# Tuning a minibinder against methylaspartate mutase

Target, methylaspartate mutase from Amycolatopsis: MKIVLCGLDPAAWSLLALQVVLERAGHDLRALGARPPIEVILGACRRERPGCLLLSTALGADGTPVLRRVRAGLAPARLPVVLAGRLGGTRDELLARGFDEVFPVAATDPGAAVAALRAYLAQAVVGGKAGENPPYHPRRVSPGVR

Starting minibinder, 87 residues: SKEKLEEMGKEFMEIAKEAKKEYDEIKDKSPEKVKELEEEVKKKLNELIDKYPELEDEIQGLVGLFNFFGIGILEAVEEMIEKIINS

Predicted structure:
């Protein structure tokens, strides 16, 4: 899947390890670095037609303003927006704000969040042809094609 | 094995420490200089994963620590990685 990756923290060099893991899983990442301007995010999403916008934070930064601007700027198209890292809210609160999924990280098992993120992205690939067909929609049923 | 896990963990930490040091030494965070460092770091991480294909789960753990507990808590990440490696 093509993924636009955006860091919400001032520095994003640490995101390279996540990018490598996801690229080796077969995804095509467009990394925008740390705190890109919203116009850069929108431009990348329009140009690349990704299957997902992945927001990442180590410091608990609030991704809701980015989410709202992306929803408004890409309407009526709906791009899945997911948030990973040390999160400033519960999963229920963040989903209620409109995130399609969240991947909270705990220091006691930080690999679980990476594995969950990979599983989410792999399921979306089975269900969709992001970047070739205009609307992205996740498949709820995976009929054994993996 | 325990020995491969220790070797991998030390190599991962060396990549992370060098990347942080080089990033901090870039006086002008120009996009070109940052991109060059990023490509070098990605190359080293790919080589590490290729060297230890049986340690994918452990590498994902280190990636989670490094990515989400990041540069702002790097000492805490180093301590946690040392405990995981059991060195």
């Amino acid at each position: 899947m093509k993924i636009v990756l955006c860091g919400l923290d001032p520095a994003a060099w640490s995101l390279l390890a996540l990018q490598v893991v996801l690229e080796r899983a077969g995804h095509d990442l467009r990394a925008l670095g740390a705190r890109p301007p919203i116009e850069v995010i929108l431009g990348a999403c329009r140009r690349e037609r990704p299957g997902c916008l992945l927001l990442s934070t180590a410091l608990g930064a609030d991704g809701t303003p980015v989410l709202r601007r992306v929803r408004a700027g890409l309407a009526p198209a709906r791009l899945p927006v997911v948030l990973a890292g040390r999160l400033g809210g519960t999963r229920d609160e963040l989903l209620a704000r409109g995130f399609d999924e969240v991947f909270p990280v705990a220091a006691t098992d930080p690999g679980a969040a990476v594995a969950a993120l990979r599983a989410y992205l792999a399921q979306a690939v089975v269900g969709g042809k992001a970047g070739e067909n205009p609307p992205y929609h996740p498949r709820r049923v995976s009929p054994g094609v993996r | 094995s325990k020995e491969k896990l220790e070797e991998m963990g030390k190599e991962f930490m060396e990549i992370a420490k060098e990347a942080k040091k080089e990033y901090d030494e870039i006086k002008d965070k120009s996009p070109e200089k940052v991109k060059e460092l990023e490509e070098e770091v990605k190359k080293k991480l790919n080589e590490l994963i290729d060297k230890y294909p049986e340690l994918e789960d452990e590498i994902q753990g280190l990636v989670g620590l490094f990515n989400f507990f990041g540069i702002g808590i790097l000492e805490a990440v180093e301590e946690m990685i040392e405990k995981i490696i059991n060195s």

The site on the target comprised a helical stretch from Trp13 to Arg24, a second helix bearing Pro110, Val114 and Arg118, and strands and loops around Ser56, Arg86 and Val105. The binder met it with helices 1, 2 and 3.

All structures and outcomes were computed rather than measured, with each effect judged by comparing predicted interfaces. Each mutant carried one swap in the working design, the best binder up to that point.

## The loop-facing end of helix 3, and helix 4

Against the working design, F68N likely lost on binding by a wide margin. Binder Phe68, on helix 3, had rested against target Ala84, Gly85 and Val105, and the mutant could not be placed reliably. A small polar amide was probably a poor substitute for an aromatic ring on this largely nonpolar patch.

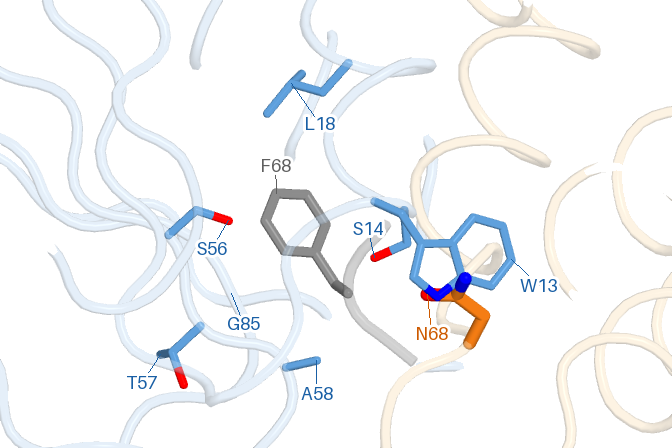
F68N near target Ser14, Leu18 and Gly85, with the old side chain gray, the new one orange and target residues blue. Dashes in these pictures mark polar contacts in a single prediction; the text counts only contacts that most of the models share.

Scoring of M80V placed its predicted binding below the working design. Binder Met80, on helix 4, had made no lasting contact with the target, and the mutant's binding position was uncertain. The contacts did not explain the loss, although β-branched valine generally suits helices less well than methionine.

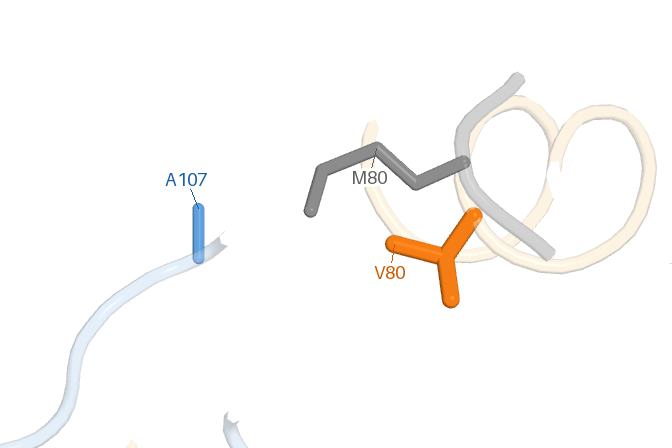
M80V, shown with target Ala107.

## The middle of helix 2

Grafting L45F onto the working design greatly loosened its predicted grip. Binder Leu45 had lain against target Ala17 and Val20, and no dependable complex emerged with phenylalanine. The bulky, rigid ring may not have fitted between the two helices, however well its hydrophobicity matched.

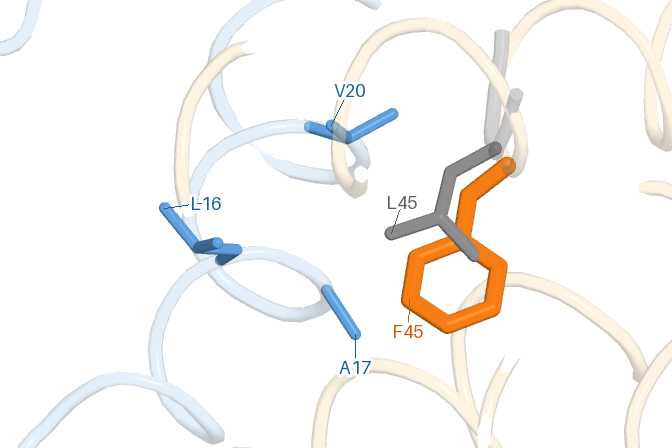
L45F beside target Leu16, Ala17 and Val20.

For K42I, the predicted verdict was a large loss. Binder Lys42 had done double duty, touching target Leu16 and Val20 while forming a salt bridge with Glu23. The mutant had no convincing bound arrangement. Isoleucine offered hydrocarbon but presumably lacked the reach and positive charge this position needed.

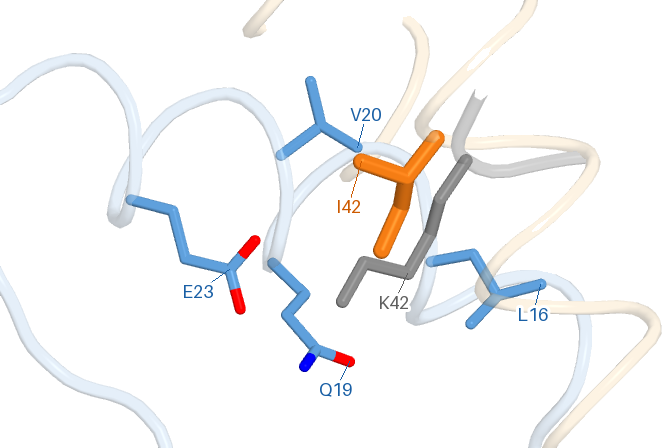
K42I beside target Leu16, Val20 and Glu23.

## Around target Trp13, Ser14 and the nearby loops

Predicted binding after N67G was stronger. Binder Asn67, on helix 3, had touched target Leu15 and Leu18 and hydrogen-bonded to Ser56. Glycine instead made a backbone-to-backbone hydrogen bond with target Ser14. Binder Phe68 also gained contacts with target Ser14, Thr57 and Ala58, while binder Gln60 lost target Val114. Removing the side chain probably let this segment settle closer, outweighing glycine's usual cost in a helix. The swap entered the working design.

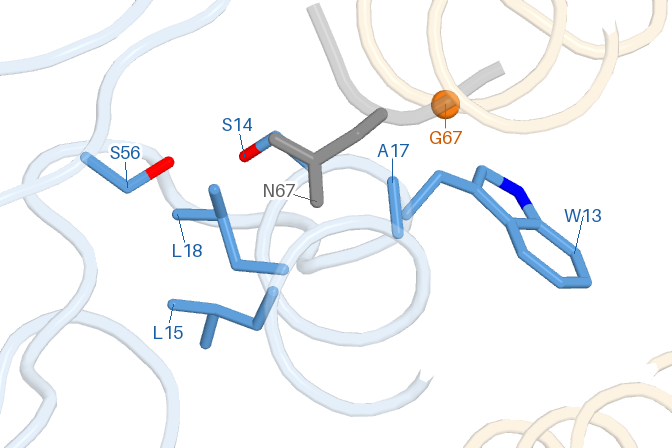
N67G among target Ser14, Leu15, Leu18 and Ser56.

The E38D form was predicted to grip the target less tightly. Binder Glu38, on helix 2, had reached target Trp13 and Leu16, but aspartate kept only Leu16. Binder Lys42 also parted from target Gln19. Since the charge was unchanged, shorter reach or aspartate's weaker preference for helices was a plausible cause.

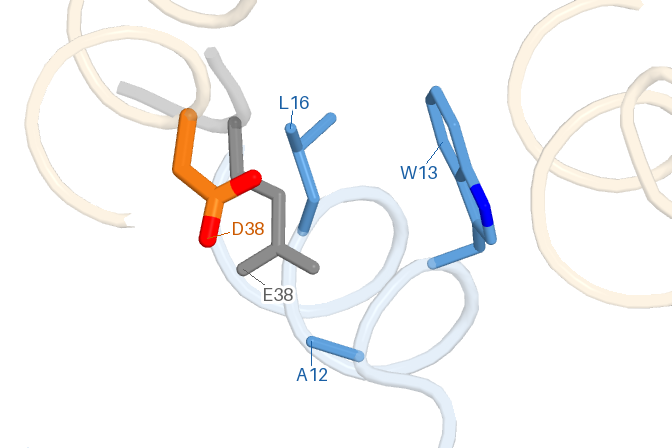
E38D near target Ala12, Trp13 and Leu16.

Against the working design, F69P likely lost heavily on binding. Binder Phe69 had covered the target loop residues Arg86, Val105, Ala106 and Ala107, whereas the mutant's placement was unreliable. Proline removed both that broad ring and a backbone hydrogen-bond donor, and it may have distorted helix 3.

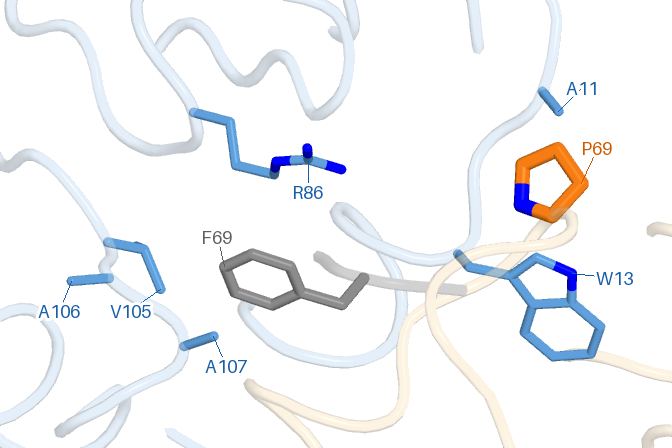
F69P near target Arg86, Val105, Ala106 and Ala107.

## Target Arg24 and Arg118

Scoring of I49A put its predicted binding about level with the working design. Like binder Ile49, alanine touched target Arg24. Binder Asn46 gained a backbone hydrogen bond to that arginine and binder Gln60 gained packing against target Arg118, while binder Lys42 lost target Gln19. These adjustments may have offset the missing bulk. The swap was not kept.

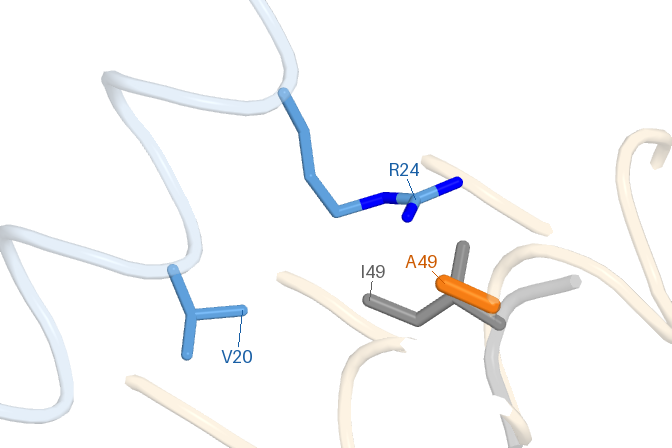
I49A beside target Val20 and Arg24.

Grafting E56A onto the working design left its predicted grip essentially unchanged. Binder Glu56, initially paired with target Arg118, by now formed a salt bridge with target Arg24. Alanine made no persistent contact, suggesting that this bridge contributed little. Glutamate stayed.

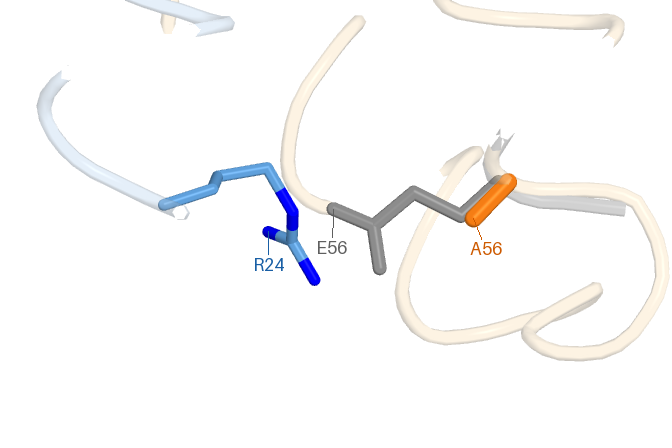
E56A, shown with target Arg24.

The predicted verdict on D50L was a large loss. Binder Asp50, on helix 2, had also formed a salt bridge with target Arg24, and the mutant yielded no trustworthy complex. Leucine could not answer the arginine's charge, which probably mattered here. Salt bridges to the same residue thus appeared to differ greatly in value.

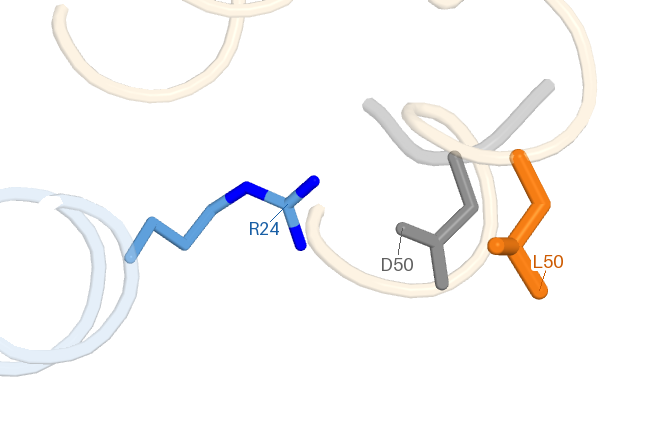
D50L, shown with target Arg24.

Predicted binding after Q60E was about the same. Binder residue 60 still touched target Val21, and its hydrogen bond to target Arg118 became a salt bridge, while binder Lys42 lost target Gln19. The cost of stripping water from a charge may have cancelled the added attraction. Glutamine was retained.

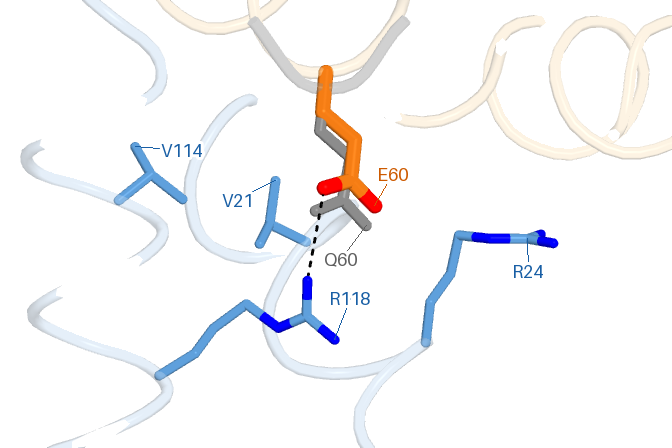
Q60E near target Val21 and Arg118.

## The target-facing surface of helix 3

The G64L form was predicted to grip the target far more tightly. Binder Gly64 had only grazed target Ala17 and Pro110. Leucine reached target Ala17, Val21, Val105, Pro110 and Val114, apparently filling a hydrophobic hollow between the target's helices, and it may also have steadied helix 3.

Elsewhere, binder Tyr23 gained contact with target Ala12, and binder Phe68 gained a backbone hydrogen bond to target Arg86. Binder Lys42 and Ile71 lost target Gln19 and Trp13, respectively. G64L joined N67G in the working design.

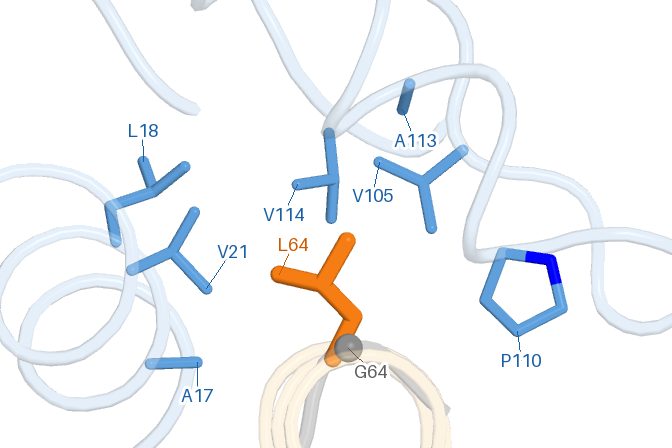
G64L among target Ala17, Val21, Val105, Pro110 and Val114.

Against this working design, F69Y likely tied on binding. Tyrosine preserved binder Phe69's contacts with target Arg86, Val105, Ala106 and Ala107 and added hydrogen bonds to the backbone of Val105 and Ala107. These probably just replaced bonds to water, bringing little net benefit. Phenylalanine stayed.

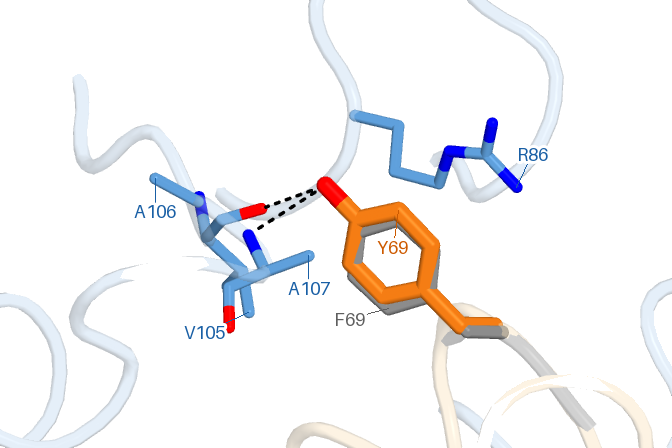
F69Y beside target Arg86, Val105, Ala106 and Ala107.

Scoring of F66I placed its predicted binding below the working design. Binder Phe66 had leaned on target Trp13, but isoleucine held no consistent contact. Binder Tyr23, Val63 and Leu64 also lost target Ala12, Val20 and Val105, respectively. The shorter, branched side chain seemed unable to replace a ring against the tryptophan.

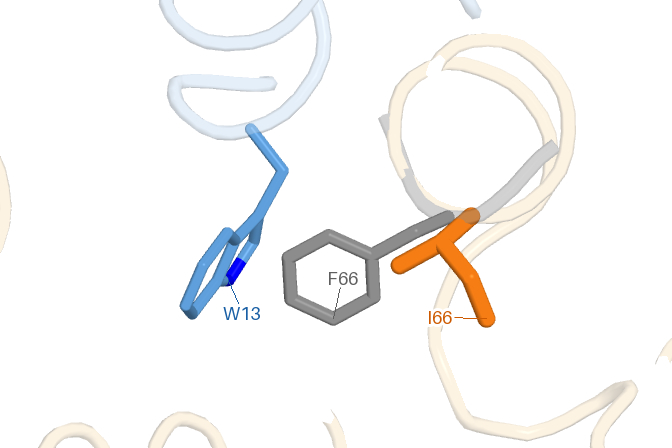
F66I, shown with target Trp13.

Grafting Q60E onto the working design, now containing Leu64, left its predicted grip much the same. Glutamate again kept target Val21 and formed a salt bridge with target Arg118, which binder Gln60 no longer contacted. Binder Tyr23 lost target Ala12 and binder Leu64 lost target Val105, perhaps offsetting the bridge. The swap was set aside.

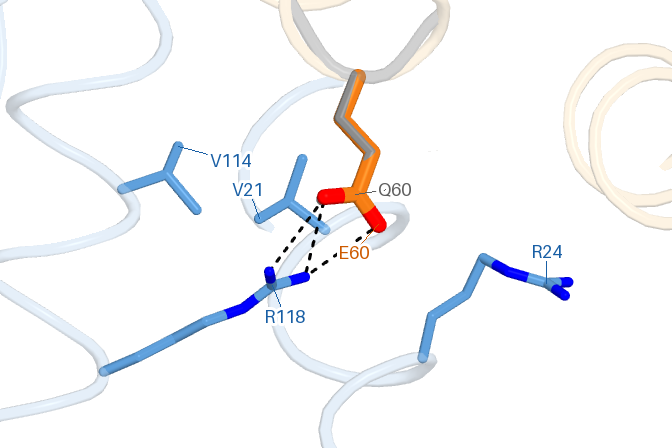
Q60E among target Val21, Arg24, Val114 and Arg118.

## The Trp13 and Arg24 ends of the site

The predicted verdict on E38L was neutral. Binder Glu38 by now only brushed target Ala12, Trp13 and Leu16. Leucine settled against Ala12 and Trp13, but binder Leu37 lost target Trp13, and binder Leu64 lost target Ala17 and Val105. Packing seemed merely redistributed, and the swap was not kept.

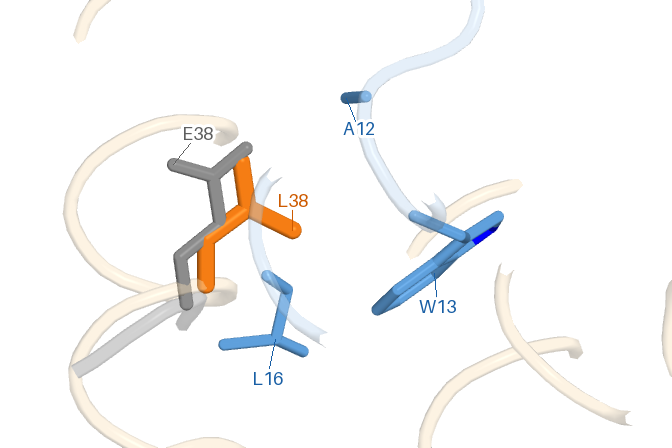
E38L near target Ala12, Trp13 and Leu16.

Predicted binding after E56Q was about the same. Glutamine gave up binder Glu56's salt bridge with target Arg24 and found no stable replacement. As with alanine, the bridge appeared dispensable, possibly because binder Asp50 already paired with that arginine. The working design was unchanged.

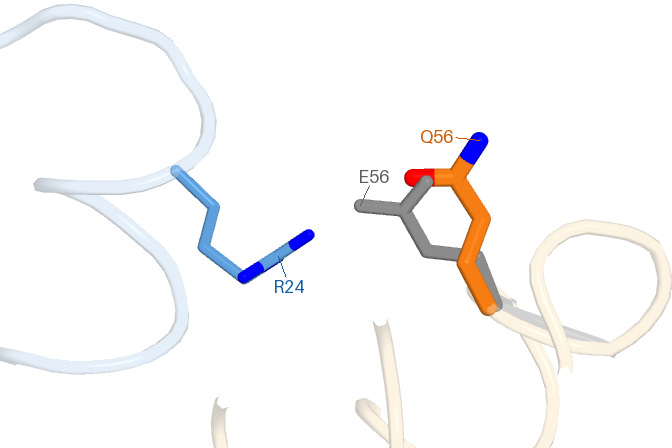
E56Q, shown with target Arg24.

The A19Q form was predicted to grip the target less tightly. Glutamine touched target Trp13, as binder Ala19 had from helix 1. However, binder Tyr23 lost target Ala12, and binder Leu45 and Val63 both lost target Val20. The longer side chain may have nudged the binder out of its close fit.

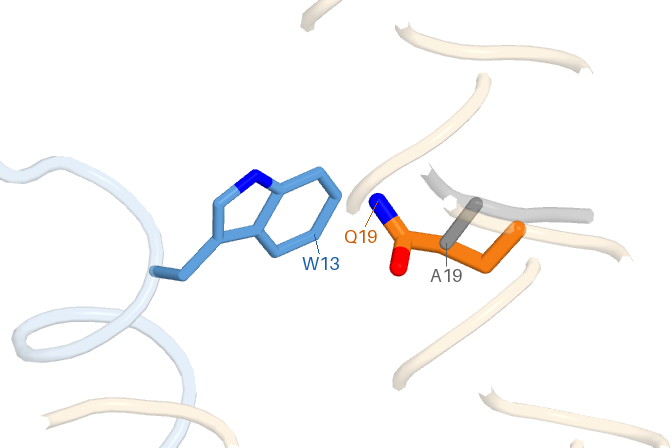
A19Q, shown with target Trp13.

## The whole interface

The best design carried N67G and G64L. It was predicted to bind far better than the starting binder, and its interface was modelled with confidence.

Final sequence: SKEKLEEMGKEFMEIAKEAKKEYDEIKDKSPEKVKELEEEVKKKLNELIDKYPELEDEIQGLVLLFGFFGIGILEAVEEMIEKIINS

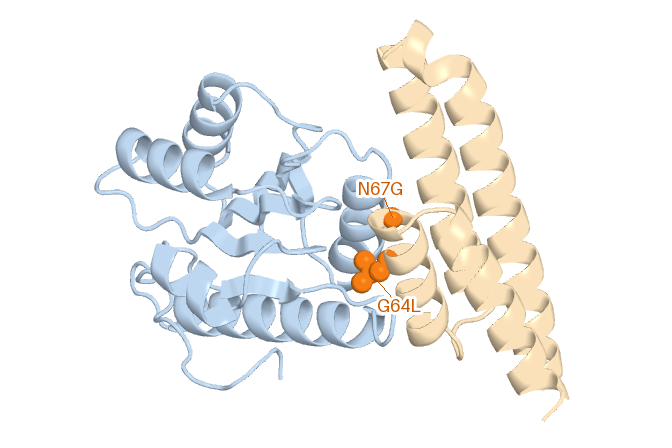
The final complex, with the target pale blue, the binder pale orange and side chains that differ from the start as orange spheres.

The predictions favored an interface centered on binder helix 3: leucine at 64 for the hollow between the target's helices, glycine at 67 for a close backbone approach to target Ser14, and aromatic rings at 66, 68 and 69 against target Trp13 and the loops. Elsewhere on the binder, they favored a small Ala19, Leu45 against target Val20, and Lys42 and Asp50 opposite target Glu23 and Arg24.

Binder positions 49, 56 and 60 tolerated the swaps tried, 69 accepted tyrosine, and 38 accepted leucine but fared worse with aspartate. The predictions argued against removing the aromatic rings, enlarging binder residues 19 or 45, exchanging the charges at 42 or 50 for hydrocarbon, and placing proline at 69 or valine at 80. Overall, they rewarded a closer fit and filled nonpolar space more than extra side-chain hydrogen bonds or salt bridges.